# Reshaping a nanobody against an archaeal transcriptional regulator

Our target was a winged helix-turn-helix transcriptional regulator from Archaea.

Target sequence: MKNELLILKALADETRLKIVELLIEGEKCVCEIFPYIKRTQSTISLQLEVLKKAGILDSKKQGRKVYYFISNNKIYSILELLGIKTDKKNKNNGNNKDYKNKTYKK

Starting nanobody, numbered sequentially along the chain: QVQLAESGGGLVQAGGSLRLSCAASGRTLSRFSTGWFRQAPGKERDFVAGILKRRGESYYADSVKGRFTITRDNYKNTLYLQMDSLKPEDTAVYYCKGNVPRRYGYPGESVWGQGTLVTVSS

Modelled complex:
Amino acid sequence: MKNELLILKALADETRLKIVELLIEGEKCVCEIFPYIKRTQSTISLQLEVLKKAGILDSKKQGRKVYYFISNNKIYSILELLGIKTDKKNKNNGNNKDYKNKTYKK
Amino acid sequence: QVQLAESGGGLVQAGGSLRLSCAASGRTLSRFSTGWFRQAPGKERDFVAGILKRRGESYYADSVKGRFTITRDNYKNTLYLQMDSLKPEDTAVYYCKGNVPRRYGYPGESVWGQGTLVTVSS
């Protein structure tokens, strides 16, 4: 219950939900997030931290930039149930385009 | 695997125009988000413009808004950056980037082109 409530509370914000939607497509640096979201850079940084503490996002450093990505696969399912299309159907297809190859190995 | 190749850079006078192209291979452009970045001498690589995978929505850095236009031609599998009203501060190496989905629950892979130099003389 505690983890589910943290996720719901973190998603219950227009700015945080927009950030999560933007990251469905893959990792982005703050430099990519800021121009899409009409909020101050300090506000966006605070919202990214909220999403990280809730276990929705994680970050990695690449050079001097910090990149954010969705780190919890439940988020894709939640977004789809809310009517927000995700890349869920790209599961296992990112490295293999042919479902028949996967079935053939069985 | 996705590969990106930029072209169209060169030398242009301030106030002039250039169009950059980024040819994609290995996957259709509509299947991943794409964008342009630039790296000026002595600066970090910065975002210029992007197109979201879904809906094809374009968005821009404030410094180029109204002057640059990003478009995607899915038939030619090519991303374009039309640069108008160029200024000397637009001088940079321009890079095409793709965010290619890998696997559900994993971060997408960033793919970069080799870059194309744009020099805007005063």
């Amino acid at each position: 219950m505690k983890n589910e409530l943290l996720i719901l509370k973190a998603l219950a914000d227009e700015t945080r939900l927009k950030i999560v939607e933007l990251l469905i497509e893959g990792e982005k640096c703050v430099c990519e997030i800021f121009p899409y979201i009409k909020r101050t850079q300090s506000t966006i940084s605070l919202q990214l931290e909220v999403l990280k503490k809730a276990g929705i996002l994680d970050s990695k450093k690449q050079g001097r930039k910090v990149y954010y990505f969705i780190s919890n696969n439940k988020i894709y399912s939640i977004l789809e149930l809310l009517g927000i299309k995700t890349d869920k159907k790209n599961k296992n297809n990112g490295n293999n385009k042919d479902y028949k190859n996967k079935t053939y190995k069985k | 695997q996705v590969q990106l190749a930029e072209s169209g850079g060169g030398l242009v006078q301030a106030g002039g125009s250039l169009r950059l192209s980024c040819a994609a291979s290995g996957r259709t452009l509509s299947r991943f988000s794409t964008g342009w970045f630039r790296q000026a001498p002595g600066k970090e690589r910065d975002f210029v413009a992007g197109i979201l995978k879904r809906r094809g929505e374009s968005y821009y850095a404030d410094s180029v808004k109204g002057r640059f236009t990003i478009t995607r031609d899915n038939y030619k599998n090519t991303l374009y950056l039309q640069m108008d009203s160029l200024k000397p501060e637009d001088t940079a190496v321009y890079y095409c980037k793709g965010n290619v989905p890998r696997r559900y629950g994993y971060p997408g892979e960033s793919v970069w082109g080799q870059g194309t130099l744009v020099t805007v003389s005063s």

Every structure and binding outcome here was predicted from a modelled interface, and none was measured.

## Around the binding loops

We began with two substitutions, K to N at position 53 and S to R at position 110. In CDR2, K53 had made a backbone hydrogen bond to target E25 and a salt bridge to target D87; in CDR3, S110 had hydrogen-bonded to target E27. Against the starting design, our first parent, the pair was predicted to leave a far poorer binder. No reliable pose emerged, so we could blame neither substitution alone, and both were dropped.

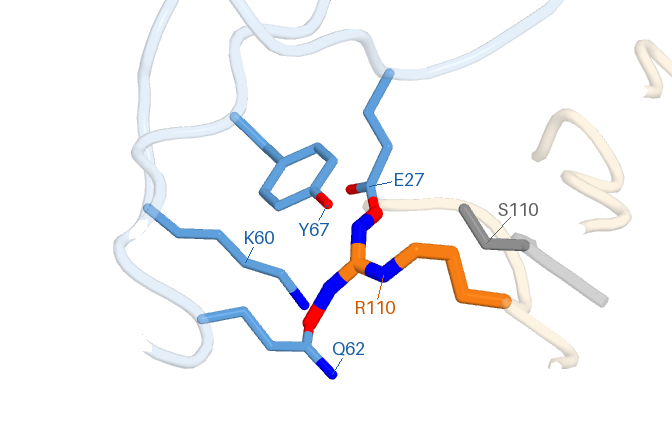
S to R at position 110 near target E27, K60, Q62 and Y67, with the old side chain gray, the new one orange and target residues blue. The close-ups each come from a single predicted structure, whose polar contacts are dashed; the description keeps to bonds found in a majority of the models.

The next step combined R to E at position 31, in CDR1, with E to Y at position 109, in CDR3. Neither old residue had touched the target consistently. This variant was predicted to bind more tightly, and it became the parent. The pose shifted, Y109 lay against target D98, Y99 and K102, and binder Q1 also reached D98. An aromatic ring plausibly suited that patch better than a carboxylate, although E31, still without a lasting contact, may have contributed.

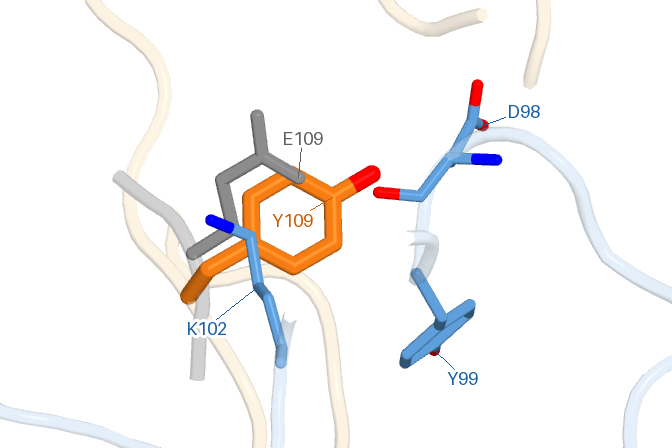
E to Y at position 109, with target D98, Y99 and K102.

Then came Y to W at position 59, in CDR2, where the tyrosine had rested on target P35 and Y36. The model had this binder binding more strongly, so W59 was carried forward. It kept those neighbors, added target L22 and K28, and hydrogen-bonded to the backbone of target E32. The larger indole probably covered this partly nonpolar surface more fully while offering a well-placed donor.

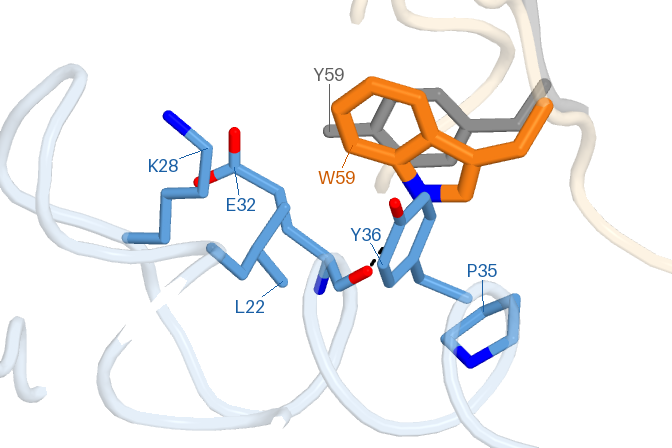
Y to W at position 59, with target L22, K28, E32, P35 and Y36.

Back in CDR3, we tried P to R at position 101, whose backbone had hydrogen-bonded to target Y99. For predicted binding, the substitution was detrimental, and the proline stayed. In a shifted pose, R101 bonded to the backbone of target I24 and touched target G26 and Y76, while binder S33, K97 and N99 lost contacts along target E25 to E27. Proline's rigidity may have held the loop in a useful shape.

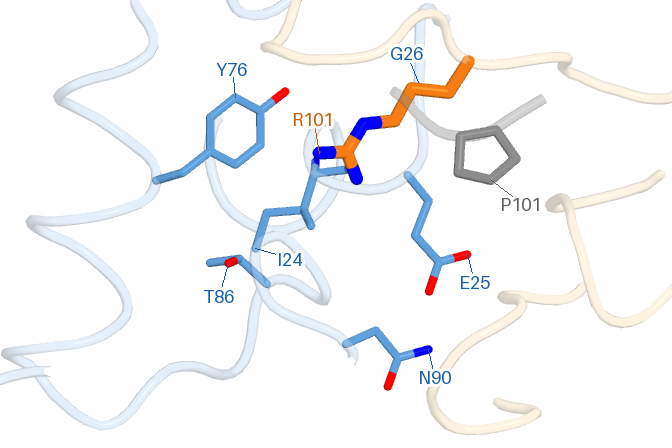
P to R at position 101, with target I24, E25, G26 and Y76.

We next paired S to E at position 33, in CDR1, with R to M at position 102, in CDR3. S33 had hydrogen-bonded to target K28 and the E25 backbone; R102 had leaned on target Y76 and formed a salt bridge with target D87. The computed verdict was an impaired binder, and the parent stood. E33 paired with K28 but sat near the acidic target E25 and E32, while M102 only grazed the target. Repulsion, the lost arginine contacts, or both could have been responsible.

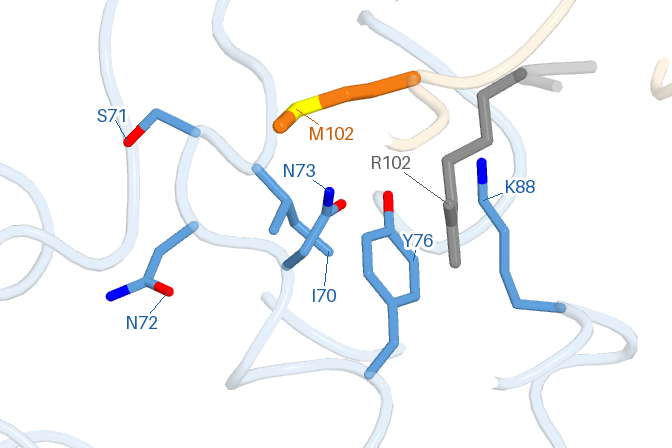
R to M at position 102 near target I70, S71, N73 and Y76, with the old binder laid onto the new pose.

Further along CDR3 came Y to V at position 106, where the ring had lain against target N96 and Y99. This was predicted to leave a poorer binder than the parent, so we kept tyrosine. The pose moved, and V106 found no lasting partner. Valine was probably too short to reach the surface the ring had covered.

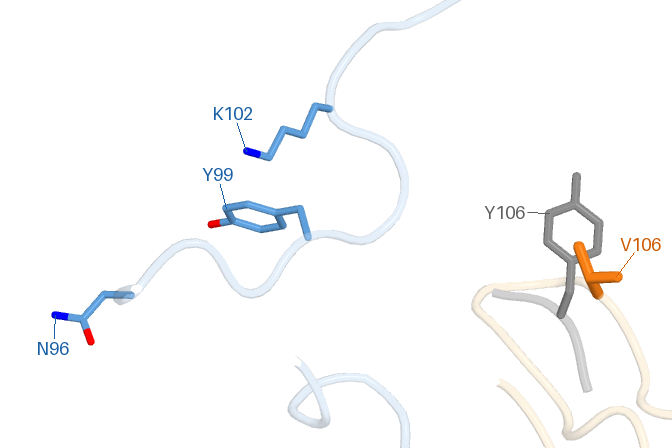
Y to V at position 106, with target N96, Y99 and K102.

The following step joined R to W at position 55, in CDR2, with G to N at position 105, in CDR3. R55 had only brushed target Y36, and G105 had no regular contact. The variant was predicted to bind far less tightly and was set aside. It could not be placed on the target with confidence, and the sparse original contacts did not explain why.

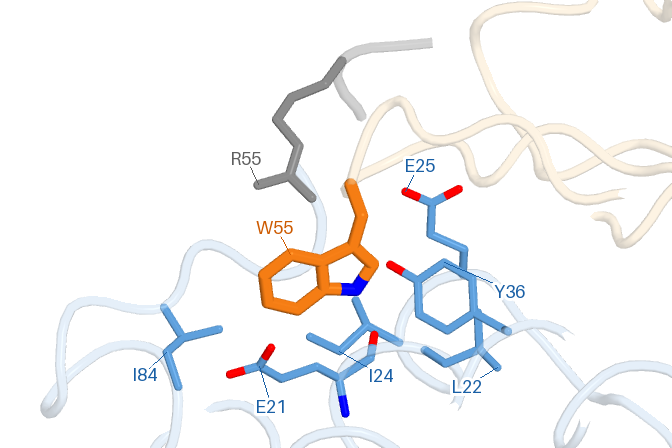
R to W at position 55 near target L22, E25 and Y36, with the variant laid onto the parent's pose.

## The target surface from E25 to Y36

We returned to CDR1 with S to Y at position 33. The serine, remember, had bonded to target K28 and the E25 backbone. In the model this binder bound more strongly, and it became the parent. Y33 lay along K28 and hydrogen-bonded to target E32, while binder N99 picked up a bond to the E25 backbone. Tyrosine likely suited this spot by offering a ring to the lysine's hydrocarbon stem and a hydroxyl to the glutamate, without adding negative charge.

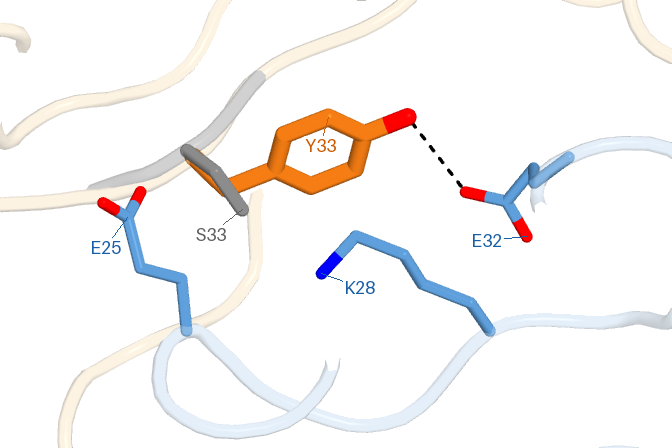
S to Y at position 33, with target E25, K28 and E32.

Next were E to Y at position 57, in CDR2, and Y to W at position 104, in CDR3. E57 had touched and hydrogen-bonded to target Y36; binder Y104 had skimmed target N90. For predicted binding the pair was roughly neutral, and the parent remained. Y57 touched Y36 without the hydrogen bond, W104 stayed at the fringe near target N90 and N92, and binder L52 lost contact with target L22 and Y36. The added bulk seemed to bring no net benefit.

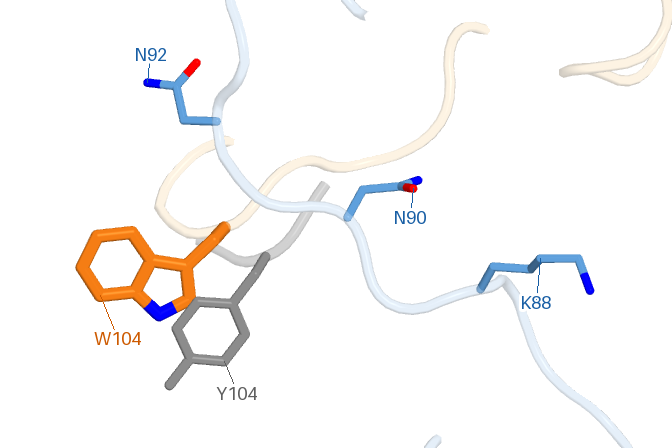
Y to W at position 104, with target K88, N90 and N92.

## The middle of CDR3 and the turn of CDR2

We then combined P to R at position 101 with Y to V at position 106. Both old residues had engaged target Y99, and Y106 had also touched target N96. The predicted verdict was an impaired binder, so neither was kept. In a shifted pose, R101 reached target I24 and Y76, V106 had no steady partner, and binder R103 and Y109 came away from Y99. The loop's hold around that tyrosine had apparently loosened.

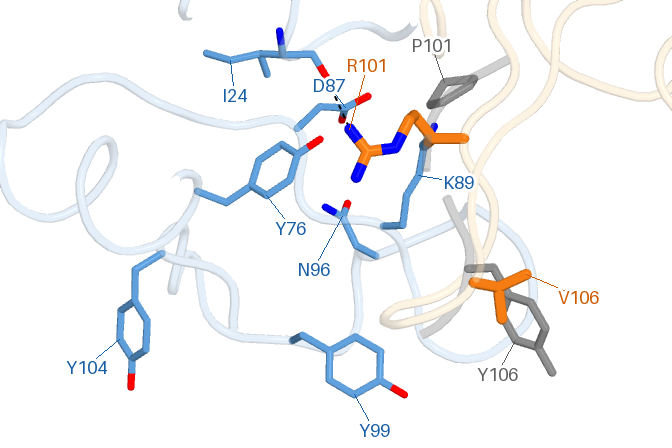
P to R at position 101 and Y to V at position 106, with target I24, Y76, N96 and Y99.

Another step paired P to R at position 101 with P to A at position 107. Alongside P101's bond to target Y99, P107 had nestled against target K102, T103 and Y104. The pair was predicted to leave a poorer binder, and both prolines stayed. The pose shifted, with R101 forming a salt bridge to target D87 and A107 meeting target F69. Those gains probably did not repay the disturbance to the loop.

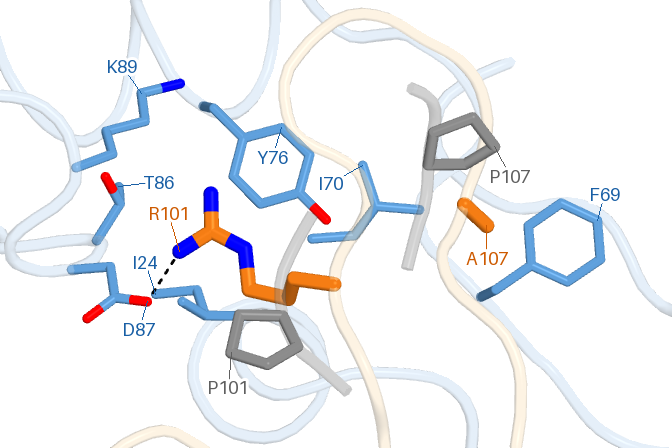
P to R at position 101 and P to A at position 107, with target I24, F69, Y76 and D87.

What about P to R at position 101 alone, now that the parent carried Y33? The proline's backbone partner was still target Y99. This variant was expected to bind less tightly and was dropped. R101 bonded to the backbone of target I24, but binder R102 lost target Y76 and binder Y109 lost target K102. Again, the proline seemed to help position its neighbors.

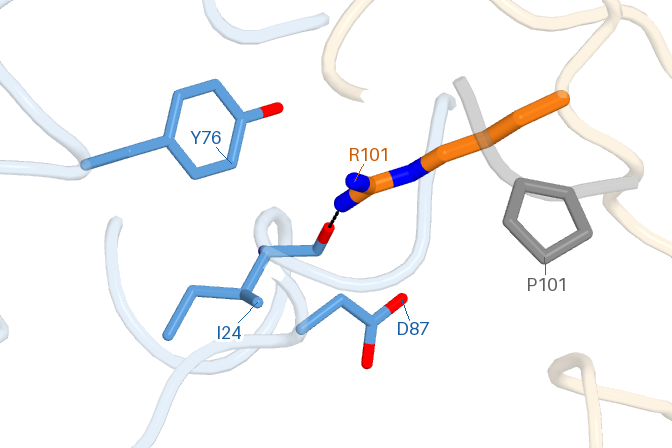
P to R at position 101 near target I24, Y76 and D87, with the old binder laid onto the new pose.

Next door we tried R to P at position 102, where the arginine had rested on target Y76. The modelled binder bound more weakly, so arginine stayed. P102 made only glancing contact with target I24, Y76, N90 and Y99. Like methionine earlier, proline apparently could not reproduce arginine's fit against the aromatic ring.

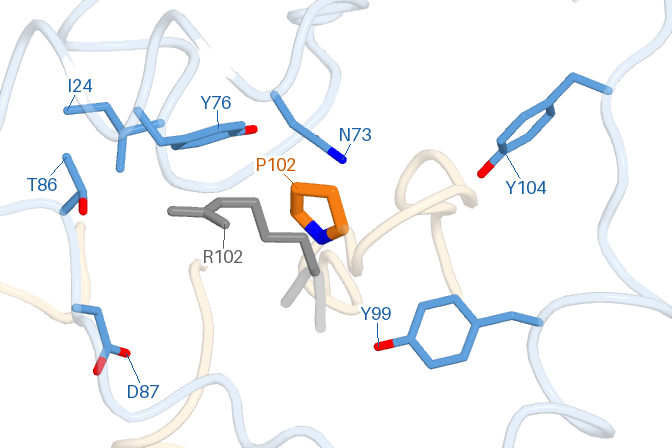
R to P at position 102, with target I24, Y76, D87 and Y99.

In CDR2 came R to F at position 55, where this parent's arginine had no persistent target contact. For predicted binding, the substitution was strongly detrimental, and it was discarded. There was no dependable pose, so contacts offered no explanation. Perhaps the arginine supported the loop's shape, or its charge complemented the acidic surface nearby.

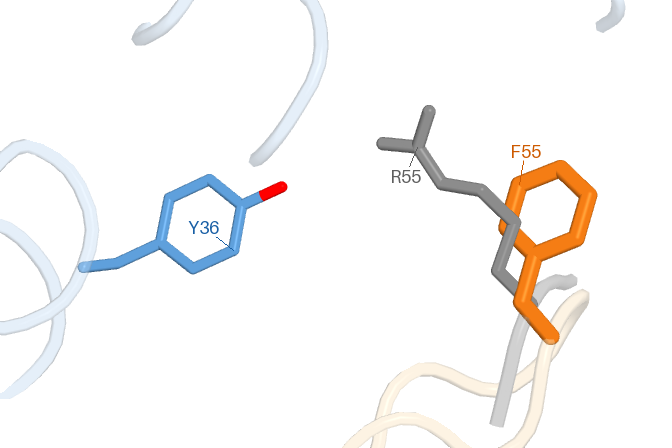
R to F at position 55 near target Y36, with the variant laid onto the parent's pose.

We followed with E to K at position 57 and P to R at position 101, whose old residues had hydrogen-bonded to target Y36 and Y99, respectively. The computed verdict was a severely impaired binder, and the parent stood. K57 touched Y36 without the bond, R101 turned to target I24, E25 and Y76, and the pose shifted. The loss exceeded that with R101 alone, suggesting that the lysine added a cost in this combination.

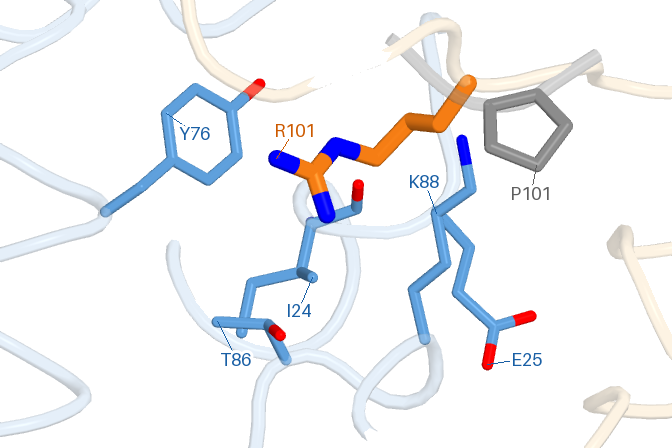
P to R at position 101 near target I24, E25 and Y76, with the old binder laid onto the new pose.

## Around target E27 and L22

Near the end of CDR3 we made S to A at position 110, where serine had touched and hydrogen-bonded to target E27. This was predicted to leave binding about unchanged, and we kept the parent. A110 still sat against E27, so the hydroxyl's bond appeared dispensable.

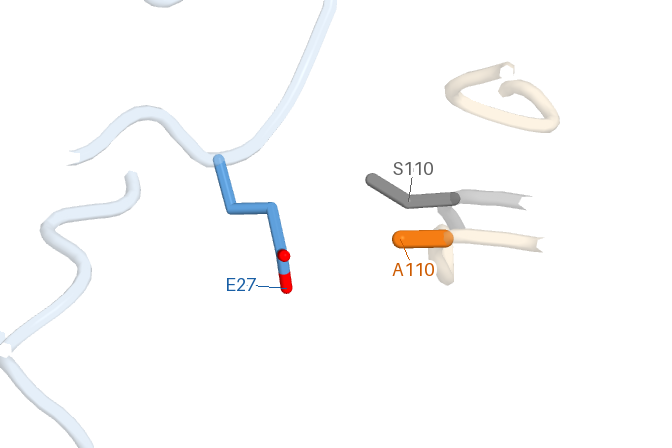
S to A at position 110, with target E27.

Then came L to T at position 52, in CDR2, where leucine had been tucked against target L22, E25 and Y36. The variant was predicted to bind less tightly, so leucine stayed. T52 hardly reached those residues. The shorter, more polar side chain probably left this patch underfilled.

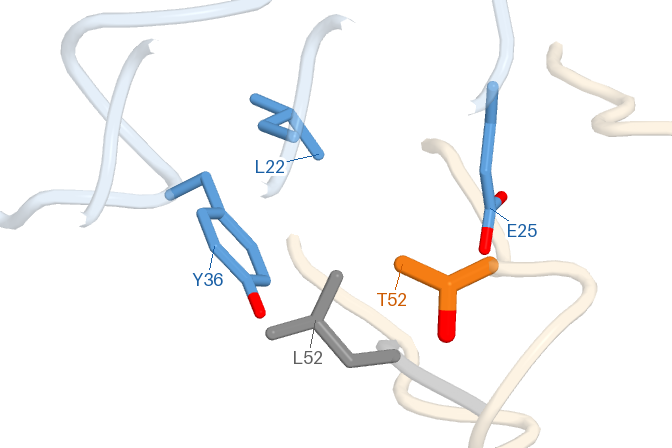
L to T at position 52, with target L22, E25 and Y36.

We also combined R to E at position 55 with S to E at position 110. R55 had lacked a steady partner, while S110 had bonded to target E27. By prediction this binder bound far more weakly, and it was dropped. No trustworthy pose was found. Repulsion from E27 was plausible, but replacing R55 alone had already proved costly, so we could not divide the blame.

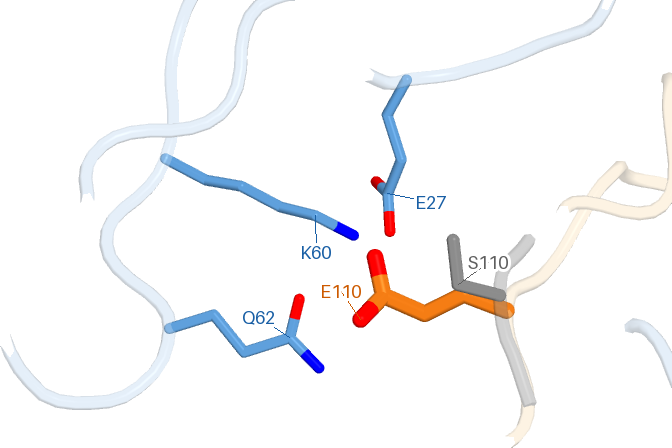
S to E at position 110 near target E27, K60 and Q62, with the variant laid onto the parent's pose.

With S to N at position 110, we again replaced the serine bonded to target E27. The predicted verdict was an impaired binder, and serine stayed. N110 kept a hydrogen bond to E27, but the pose shifted, and binder K97 and N99 lost bonds to the backbones of target E27 and E25, respectively. Given the alanine result, small size seemed to matter more here than hydrogen bonding.

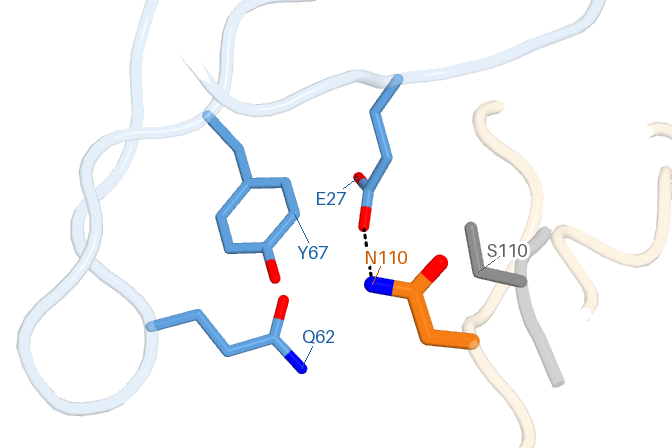
S to N at position 110, with target E27, Q62 and Y67.

## The whole interface

The best design carried R to E at position 31, S to Y at position 33, Y to W at position 59 and E to Y at position 109. It was predicted to bind far better than the starting nanobody, with a confidently modelled interface.

Final sequence: QVQLAESGGGLVQAGGSLRLSCAASGRTLSEFYTGWFRQAPGKERDFVAGILKRRGESWYADSVKGRFTITRDNYKNTLYLQMDSLKPEDTAVYYCKGNVPRRYGYPGYSVWGQGTLVTVSS

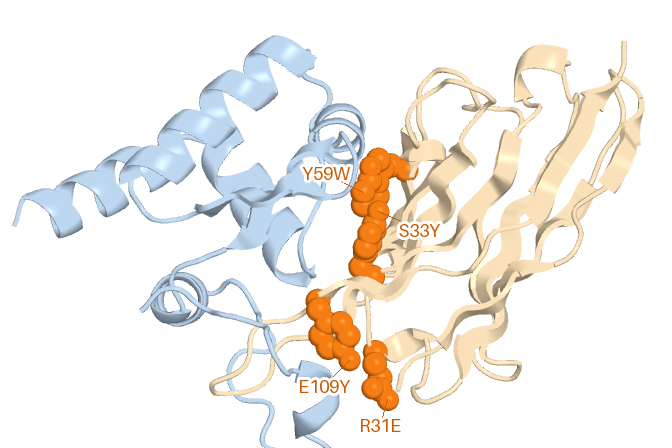
The final complex, with the target pale blue, the binder pale orange and the side chains that differ from the start as orange spheres.

So what did this target want? The predictions favored well-placed aromatic side chains: tryptophan at binder position 59 over target L22, P35 and Y36, and tyrosine at 33 against target K28 and E32. They also favored tyrosine at 109 against target D98, Y99 and K102, though it was tested only together with E31.

They favored keeping leucine's nonpolar bulk at 52, proline at 101, arginine at 102 beside target Y76, tyrosine at 106 beside target Y99, and a small residue at 110. Binder F37 and F47 near target E32 also carried the modelled interface, as did salt bridges from binder E44 and D46 to target K65, binder K53 to target D87 and binder K97 to target E32, although none was tested alone.

The predictions disfavored arginine at 101, the shorter side chains tried at 52 and 106, and larger ones at 110. Every variant that replaced binder R55 was predicted to bind far worse, so they favored leaving that arginine in place, however little it appeared to touch.